# Designing a minibinder for CcbP

The target is the calcium binding protein CcbP from Anabaena.

Target sequence: MEIIVDAYGPEEQAIGWYCYLENNLQFPFSARYIDRRPRSGCDIVREVTVTGLAELEECEAEIYVLIDWDGDPLPVPLRKVDPFTTDEKTLEAVGDWHYWVDQGYGYT

Starting binder sequence: SDNAIKKALKEIPAEELGKFLVENLEDIINDLEKYKKLPLADKAEDIFANAKKRAKKDKKAKKLLKKLLSRAILKFPDDSDIFVEFAFAMAAN

Backbone model:
């Protein structure tokens, strides 16, 4: 993984991740949005189409992507988006982000 | 106080729903942490559900509600699941 990690502060890491994802995600792509609801006791899975990244300024704490929501963009956290596409760049880039978040490295 | 909100939501004509959403839901979304600590916080979901029912009759109110939900997701990331659930429920109907 060639993502900038320990050499930079949170702002530079956020910009680096945003640029990496912007360059490697192939929009649009199909995905599942996974809502882990502790109150309900089970995950809710919804099929979505991811159409873009949110603005850089909106990704200060974590990466948000835009999904098609009845003809309008809706921002959702990329950590809850599981792509099912054949595009290897998209699969690898989302997987890299999930690994980063799962390690607890987040820049928040 | 939550009776007053519920009554207002039930009695508002469709044309005024957009104004109510701007004046009340925007404040609730902008200060959701504050409202979660009050008895009215338990009623936030009822407020969104009632606003959703009225927005089905008024496209301007629907567009405004979509914008407010998008802002809430970004402003309150720890509670984003609640707002995303509302967004999907709104689209399903």
């Amino acid at each position: 993984m060639e993502i900038i990690v320990d050499a930079y502060g949170p702002e530079e890491q956020a910009i680096g991740w945003y640029c990496y994802l912007e360059n490697n995600l192939q929009f649009p792509f199909s995905a599942r949005y996974i809502d882990r609801r502790p109150r309900s006791g089970c995950d809710i899975v919804r099929e979505v189409t991811v159409t873009g990244l949110a603005e850089l300024e909106e990704c200060e704490a974590e990466i948000y992507v835009l999904i098609d929501w009845d003809g309008d963009p809706l921002p959702v956290p990329l950590r809850k988006v599981d792509p099912f596409t054949t595009d290897e760049k998209t699969l690898e880039a989302v997987g890299d982000w999930h690994y980063w978040v799962d390690q607890g490295y987040g820049y928040t | 106080s939550d009776n007053a909100i519920k009554k207002a939501l039930k009695e508002i004509p469709a044309e005024e729903l957009g104004k109510f959403l701007v004046e009340n839901l925007e404040d609730i979304i902008n200060d959701l942490e504050k409202y979660k600590k009050l008895p009215l916080a338990d009623k936030a979901e009822d407020i969104f559900a009632n606003a959703k029912k009225r927005a089905k009759k008024d496209k301007k109110a629907k567009k405004l509600l979509k914008k407010l939900l998008s802002r809430a997701i970004l402003k309150f990331p720890d509670d984003s699941d609640i707002f995303v659930e509302f967004a999907f429920a709104m689209a399903a109907n």

Every structure and binding effect described here is a computer prediction, not a measurement.

## 1. Binder positions 66 and 88

Problem: We change lysine 66 to asparagine and phenylalanine 88 to tyrosine. Lys66 rests on target Trp69 and forms salt bridges with Asp70 and Asp72, while Phe88 lies against target Tyr33, Arg46, Val48 and Ile67. What happens?

Solution: Predicted binding barely moves, so the starting design remains the baseline. Asn66 gives up the salt bridges but hydrogen-bonds to the target's Pro73 backbone. Tyr88 leaves target Tyr33, keeps its other neighbors and bonds to the Asp68 backbone. Gains and losses may cancel.

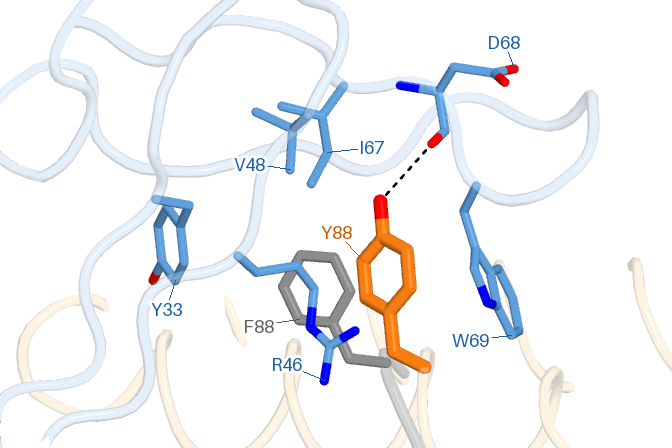
Phenylalanine 88 (old, gray) to tyrosine (new, orange), with target residues including Tyr33, Arg46, Ile67 and Asp68 in blue. Each close-up shows one of several predicted models, with close polar atoms joined by dashes; the text follows the consensus of the predictions, so the two can differ.

## 2. Binder positions 52 and 84

Problem: Take lysine 52 to phenylalanine and valine 84 to isoleucine. Lys52 has no lasting target contact, and Val84, in helix 6, touches target Tyr33 and Val76. How does this candidate compare?

Solution: The calculation favors it, and it becomes the baseline. Ile84 keeps the same partners, and Phe52 stays off the target. The extra carbon at 84 may fill that hydrophobic patch better, though neither substitution is tested alone.

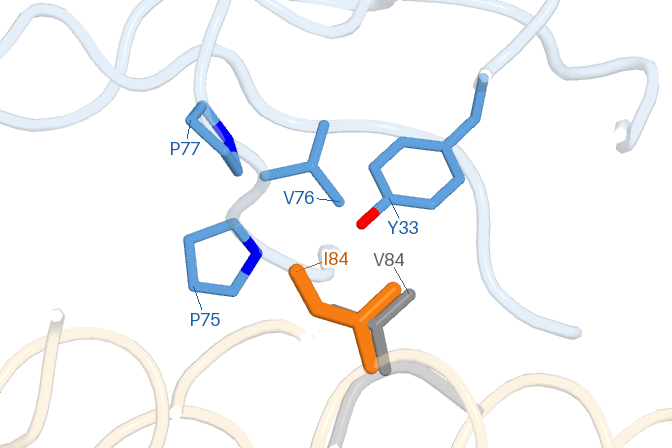
Valine 84 to isoleucine, beside target Tyr33, Pro75, Val76 and Pro77.

## 3. Binder positions 70 and 85

Problem: Ser70 sits on target Pro75, and Glu85 touches target Ile44 near the similarly charged Asp35. What follows from serine 70 to glycine and glutamate 85 to leucine?

Solution: The calculation has no clear preference, and the baseline stays. Gly70 only grazes target Pro75, while Leu85 keeps Ile44 without the like charge. Reduced repulsion may offset reduced packing.

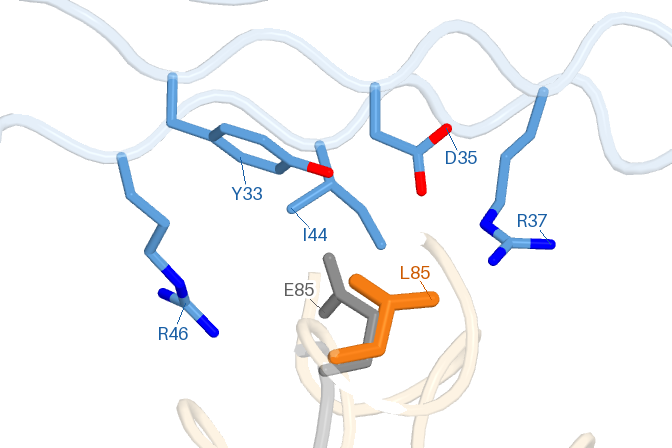
Glutamate 85 to leucine, near target Asp35, Arg37 and Ile44.

## 4. Binder positions 43 and 45

Problem: Neither Lys43, in a loop, nor Glu45, in helix 4, keeps contact with the target. What do you expect from lysine 43 to glutamate and glutamate 45 to asparagine?

Solution: Predicted binding is about the same, so neither is kept. The new residues also miss the target, which probably explains why their charges matter little.

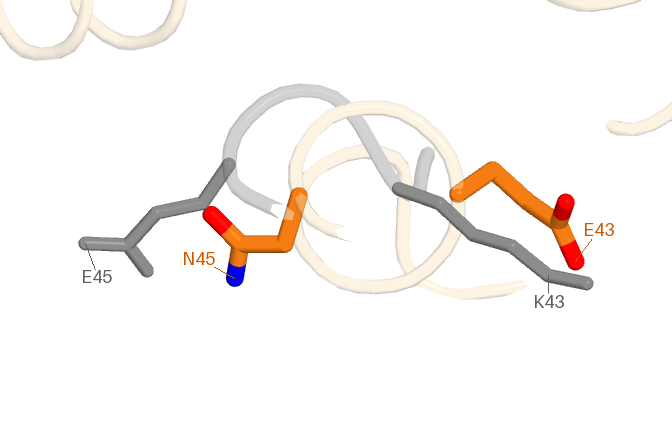
Lysine 43 to glutamate and glutamate 45 to asparagine, with no target residue close enough to draw.

## 5. Binder positions 73 and 91

Problem: Ile73, in helix 5, packs against target Leu74 and Pro75, and Ala91 just brushes target Trp69. How do isoleucine 73 to valine and alanine 91 to valine fare?

Solution: This candidate is neither favored nor disfavored, and the baseline holds. Val73 reaches only target Pro75, while Val91 settles against Trp69 and Asp70. Packing lost at one position may be recovered at the other.

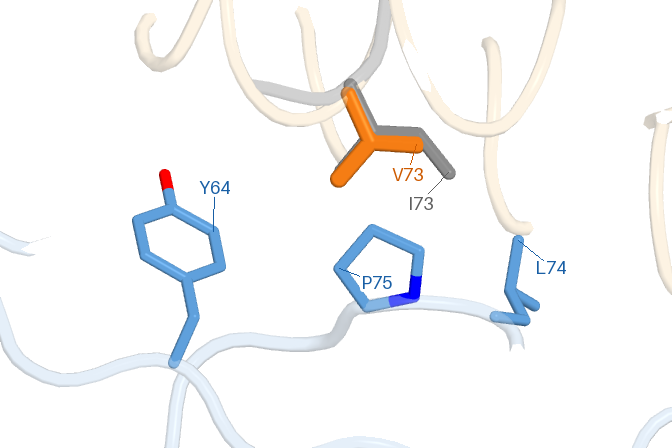
Isoleucine 73 to valine, beside target Tyr64, Leu74 and Pro75.

## 6. Binder positions 84 and 88

Problem: Now try isoleucine 84 to alanine and phenylalanine 88 to histidine. Ile84 covers target Tyr33 and Val76, and Phe88 meets target Tyr33, Arg46, Val48 and Ile67. What is your guess?

Solution: Predicted binding is much weaker, and the candidate is dropped. Ala84 retains only target Tyr33, and His88 only Arg46. A short methyl group and a smaller, polar ring probably leave this largely hydrophobic surface poorly covered, though their shares of the loss are unknown.

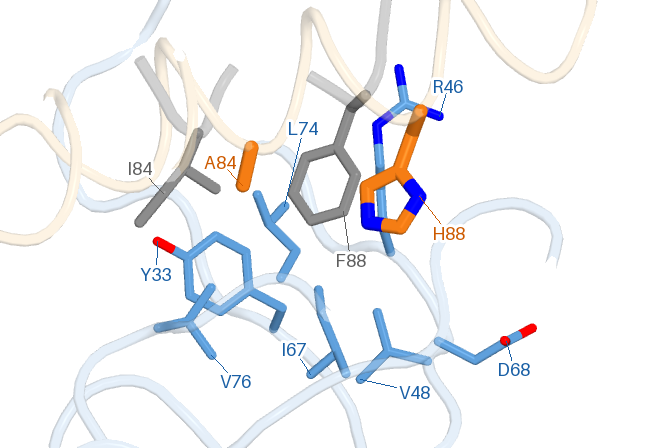
Phenylalanine 88 to histidine and isoleucine 84 to alanine, among target Tyr33, Arg46, Val48, Ile67 and Val76.

## 7. Binder positions 73 and 87

Problem: Ile73 lies on target Leu74 and Pro75. Ala87 lies on target Trp69 and Leu74, and its backbone hydrogen-bonds to Trp69. What comes of isoleucine 73 to lysine and alanine 87 to lysine?

Solution: The calculation strongly disfavors them, so the baseline stands. The complex is too uncertain to assign new contacts. Both substitutions put long, charged side chains against nonpolar groups, and either could disrupt the fit.

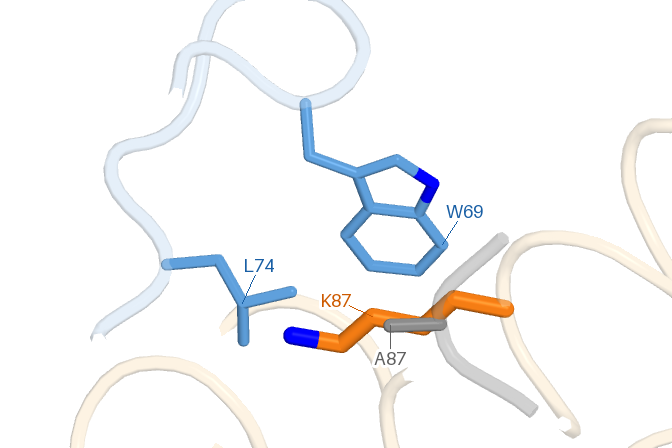
Alanine 87 to lysine, beside target Trp69 and Leu74.

## 8. Binder positions 69 and 88

Problem: Consider leucine 69 to phenylalanine and phenylalanine 88 to lysine. The binder's Leu69 leans on target Trp69, and Phe88 spans target Tyr33, Arg46, Val48 and Ile67. Which way does the prediction go?

Solution: Predicted binding falls sharply, and we keep the baseline. No reliable binding geometry emerges. Lys88 would replace a ring with a positive charge near target Arg46, a plausible cause, but Phe69 might also crowd Trp69.

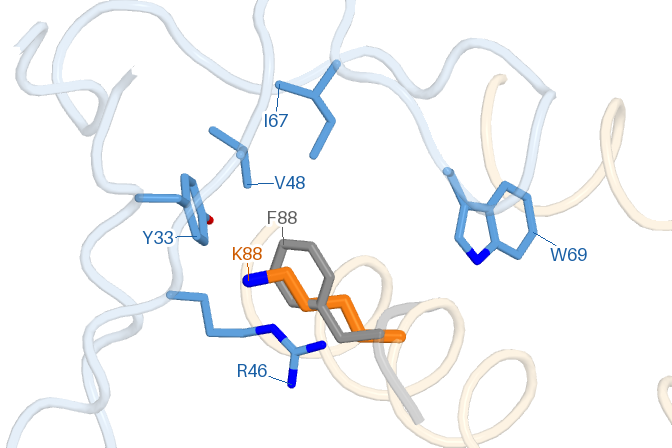
Phenylalanine 88 to lysine, among target Tyr33, Arg46, Val48, Ile67 and Trp69.

## 9. Binder positions 12 and 86

Problem: Ile12, in a loop, and Phe86, in helix 6, have no regular target partners. What is the effect of isoleucine 12 to lysine and phenylalanine 86 to methionine?

Solution: Predicted binding is stronger, giving a new baseline. Neither new residue engages the target. The binder's Asp81 no longer sits close to the like charge of target Asp35, and its Glu85 leaves target Ile44. A shift in seating is possible, but the contacts offer no firm explanation.

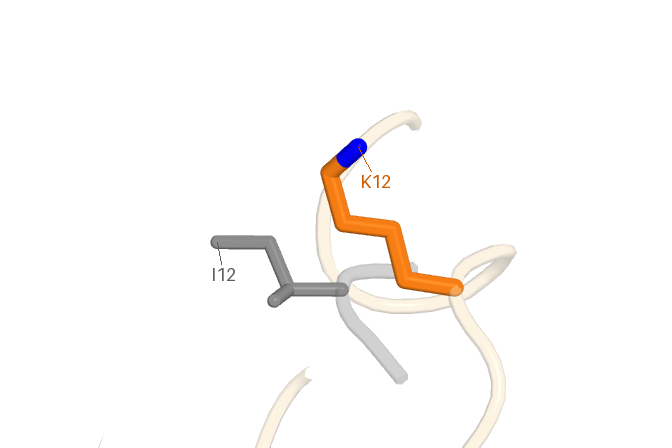
Isoleucine 12 to lysine, with no target residue in range.

## 10. Binder positions 37 and 82

Problem: We change lysine 37 to aspartate in helix 3 and isoleucine 82 to valine in helix 6. Neither original residue holds on to the target. How does the calculation respond?

Solution: It favors the pair, which joins the baseline. The new residues make no steady contact, but the binder's Ile73 gains target Tyr64 and its Pro77 gains target Ala61. Any benefit is probably indirect.

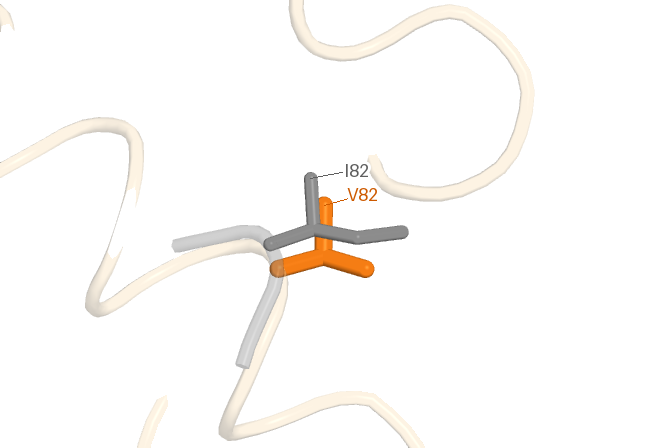
Isoleucine 82 to valine, with no target residue near enough to show.

## 11. Binder positions 22 and 32

Problem: Val22, in helix 2, and Leu32, in helix 3, lie outside the interface. What about valine 22 to serine and leucine 32 to proline?

Solution: Predicted binding is weaker, and both are discarded. Neither new residue meets the target, yet the binder's Ile73 loses target Tyr64, and its Ser70 loses a hydrogen bond to the target's Pro73 backbone. Removing hydrophobic side chains may disturb the binder's own fold.

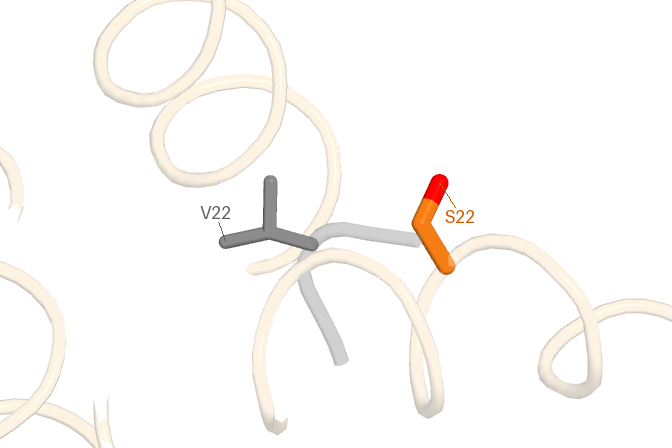
Valine 22 to serine, with the old binder overlaid on the new pose and no target residue nearby.

## 12. Binder positions 32 and 72

Problem: Here leucine 32 to proline comes with alanine 72 to phenylalanine, in helix 5. Neither position has a lasting target contact. What do you predict?

Solution: Predicted binding is essentially level, and the baseline is unchanged. Both new residues stay off the target, and the binder's Ser70 again loses its hydrogen bond. Proline often disrupts helices but seems tolerated here. That points toward Ser22 in the previous candidate, unless Phe72 is compensating.

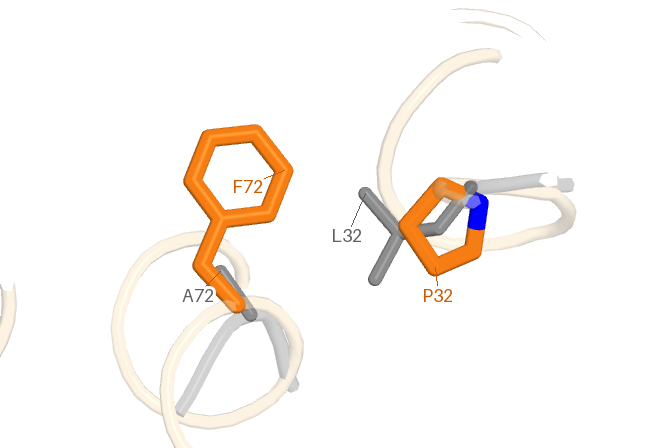
Leucine 32 to proline and alanine 72 to phenylalanine, with no target residue in range.

## 13. Binder positions 73 and 90

Problem: Ile73 now contacts target Tyr64, Leu74 and Pro75, while Met90 skims target Trp69. How do isoleucine 73 to arginine and methionine 90 to leucine compare with the baseline?

Solution: They are heavily disfavored by the calculation and are not kept. Arg73 forms a salt bridge with target Glu58 but leaves Leu74, and the binder's Ser70 and Leu74 lose contacts too. Leu90 still only skims target Trp69. Recalling Lys73, we can infer that a long, charged side chain suits this spot poorly, even with a salt bridge.

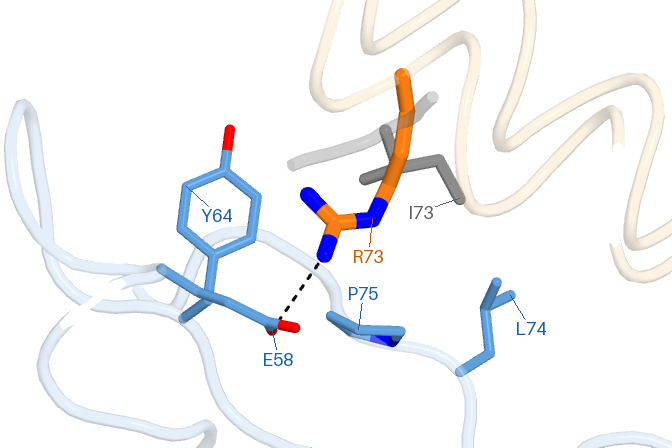
Isoleucine 73 to arginine, beside target Glu58, Tyr64, Leu74 and Pro75.

## 14. Binder positions 10 and 68

Problem: Lys10, in helix 1, and Leu68, in helix 5, lack steady target contacts. What results from lysine 10 to glutamate and leucine 68 to lysine?

Solution: The calculation disfavors this candidate, so the baseline remains. Neither new residue reaches the target. The binder's Asp42 gains a salt bridge with target Arg39, but its Ser70, Ile73 and Pro77 all lose contacts. Leu68 may help hold helix 5 in place, although Glu10 could contribute to the loss.

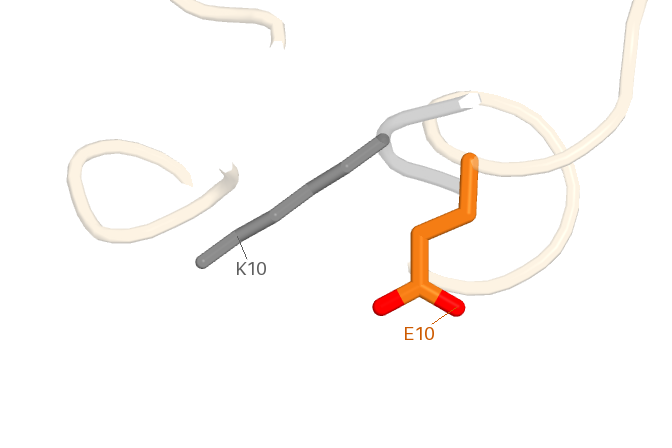
Lysine 10 to glutamate, with the old binder overlaid on the new pose and no target residue nearby.

## 15. Binder positions 63 and 77

Problem: Lys63 forms a salt bridge with target Asp72, and the binder's Pro77 rests on target Ala61. What happens with lysine 63 to valine and proline 77 to serine?

Solution: Predicted binding hardly changes, and we stay with the baseline. Val63 has no lasting partner, and Ser77 only brushes target Tyr64. Both original contacts appear dispensable.

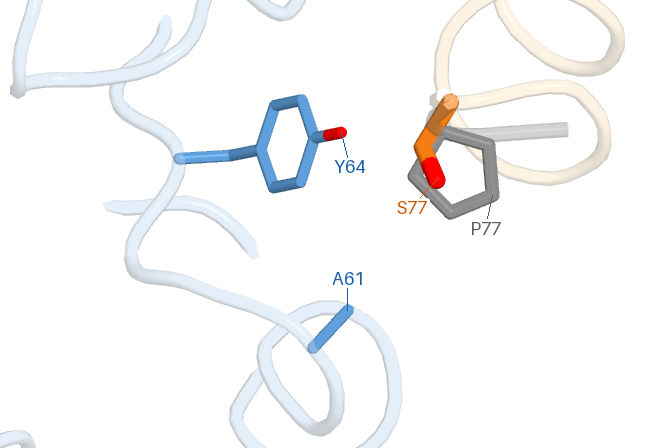
Proline 77 to serine, near target Ala61 and Tyr64.

## 16. Binder positions 69 and 91

Problem: Take leucine 69 to isoleucine and alanine 91 to glutamate. Leu69 packs against target Trp69, and Ala91 lightly touches target Trp69 and Asp70. Where does this candidate land?

Solution: The calculation rates it about equal to the baseline, which stays. Both new residues lie on target Trp69. Isoleucine probably preserves leucine's hydrophobic role, and position 91 seems permissive, having also accepted valine.

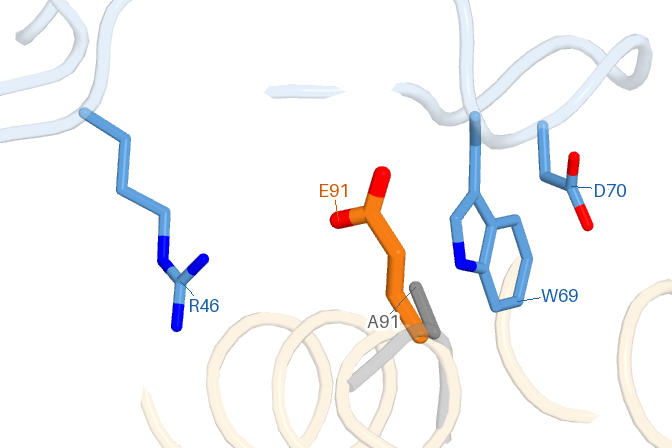
Alanine 91 to glutamate, near target Arg46, Trp69 and Asp70.

## 17. Binder positions 70 and 73

Problem: Ser70 touches target Pro75 and hydrogen-bonds to the Pro73 backbone, while Ile73 covers target Tyr64, Leu74 and Pro75. What do serine 70 to leucine and isoleucine 73 to valine do?

Solution: Predicted binding weakens, and the candidate is set aside. Leu70 lies against target Trp69 and Leu74 instead, and Val73 keeps only Pro75. Gly70 and Val73 were each tolerated in other pairings, so bulk at 70 is a reasonable suspect. However, valine now also forfeits the contact with target Tyr64.

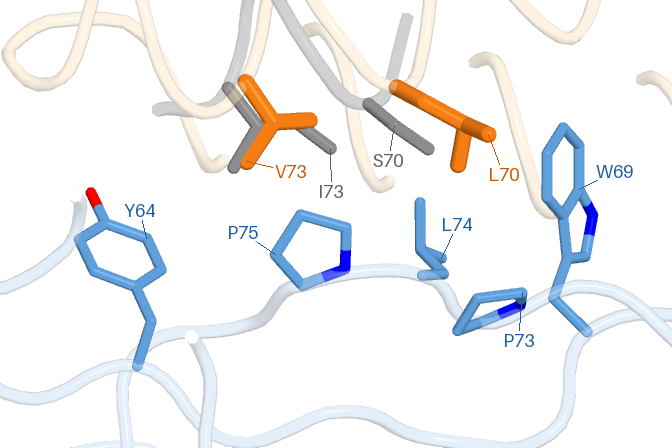
Serine 70 to leucine and isoleucine 73 to valine, beside target Tyr64, Trp69, Pro73, Leu74 and Pro75.

## 18. Binder positions 39 and 46

Problem: Pro39, in helix 3, and Asp46, in helix 4, make no steady contact with the target. What follows from proline 39 to leucine and aspartate 46 to glutamate?

Solution: Predicted binding is stronger, and this candidate becomes the baseline. Neither new residue engages the target directly. However, the backbone of the binder's Leu40 now hydrogen-bonds to target Arg39, and its Lys66 gains a salt bridge and a hydrogen bond with target Asp70. Replacing proline may let the nearby backbone adjust, though Glu46 could also matter.

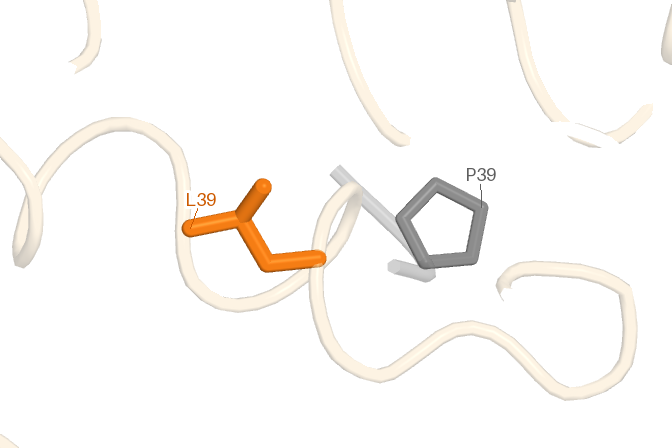
Proline 39 to leucine, with the old binder overlaid on the new pose and no target residue nearby.

## What the target asks of a binder

Candidate 18 is the best design, with a confidently modelled interface and much stronger predicted binding than the start. It carries Lys12, Asp37, Leu39, Glu46, Phe52, Val82, Ile84 and Met86.

Final binder sequence: SDNAIKKALKEKPAEELGKFLVENLEDIINDLEKYKDLLLADKAEEIFANAFKRAKKDKKAKKLLKKLLSRAILKFPDDSDVFIEMAFAMAAN

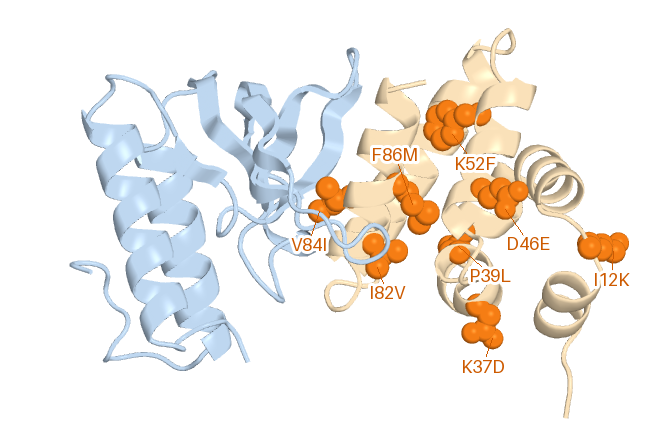
The final complex, with the target in pale blue, the binder in pale orange and side chains that differ from the start as orange spheres.

The predictions favor a mainly hydrophobic interface built on binder helices 5 and 6. Helix 6 offers a large aromatic ring at 88 to target Tyr33, Arg46 and Ile67, a branched hydrophobic residue at 84 to target Tyr33 and Val76, and a small alanine at 87 to target Trp69 and Leu74. Helix 5 offers an aliphatic residue at 69 to target Trp69, a small one at 70, and isoleucine at 73 and leucine at 74 to target Tyr64 and Pro75.

Polar contacts complete the site. The binder's Lys63 and Lys66 face the target's acidic patch at Asp70 and Asp72, although each can be replaced with little predicted cost. Its Leu40 and Ala41 backbones and its Glu85 hydrogen-bond to the target loop around Arg39, where Val82 also packs.

Since every substitution is tested in a pair, the cautions are inferences. The predictions argue against positive charge at binder positions 73, 87 and 88, shrinking 84 and 88 together, bulk at 70, and polar replacements for Val22 or Leu68. They also reward attention to the rest of the binder, because most retained substitutions never touch the target.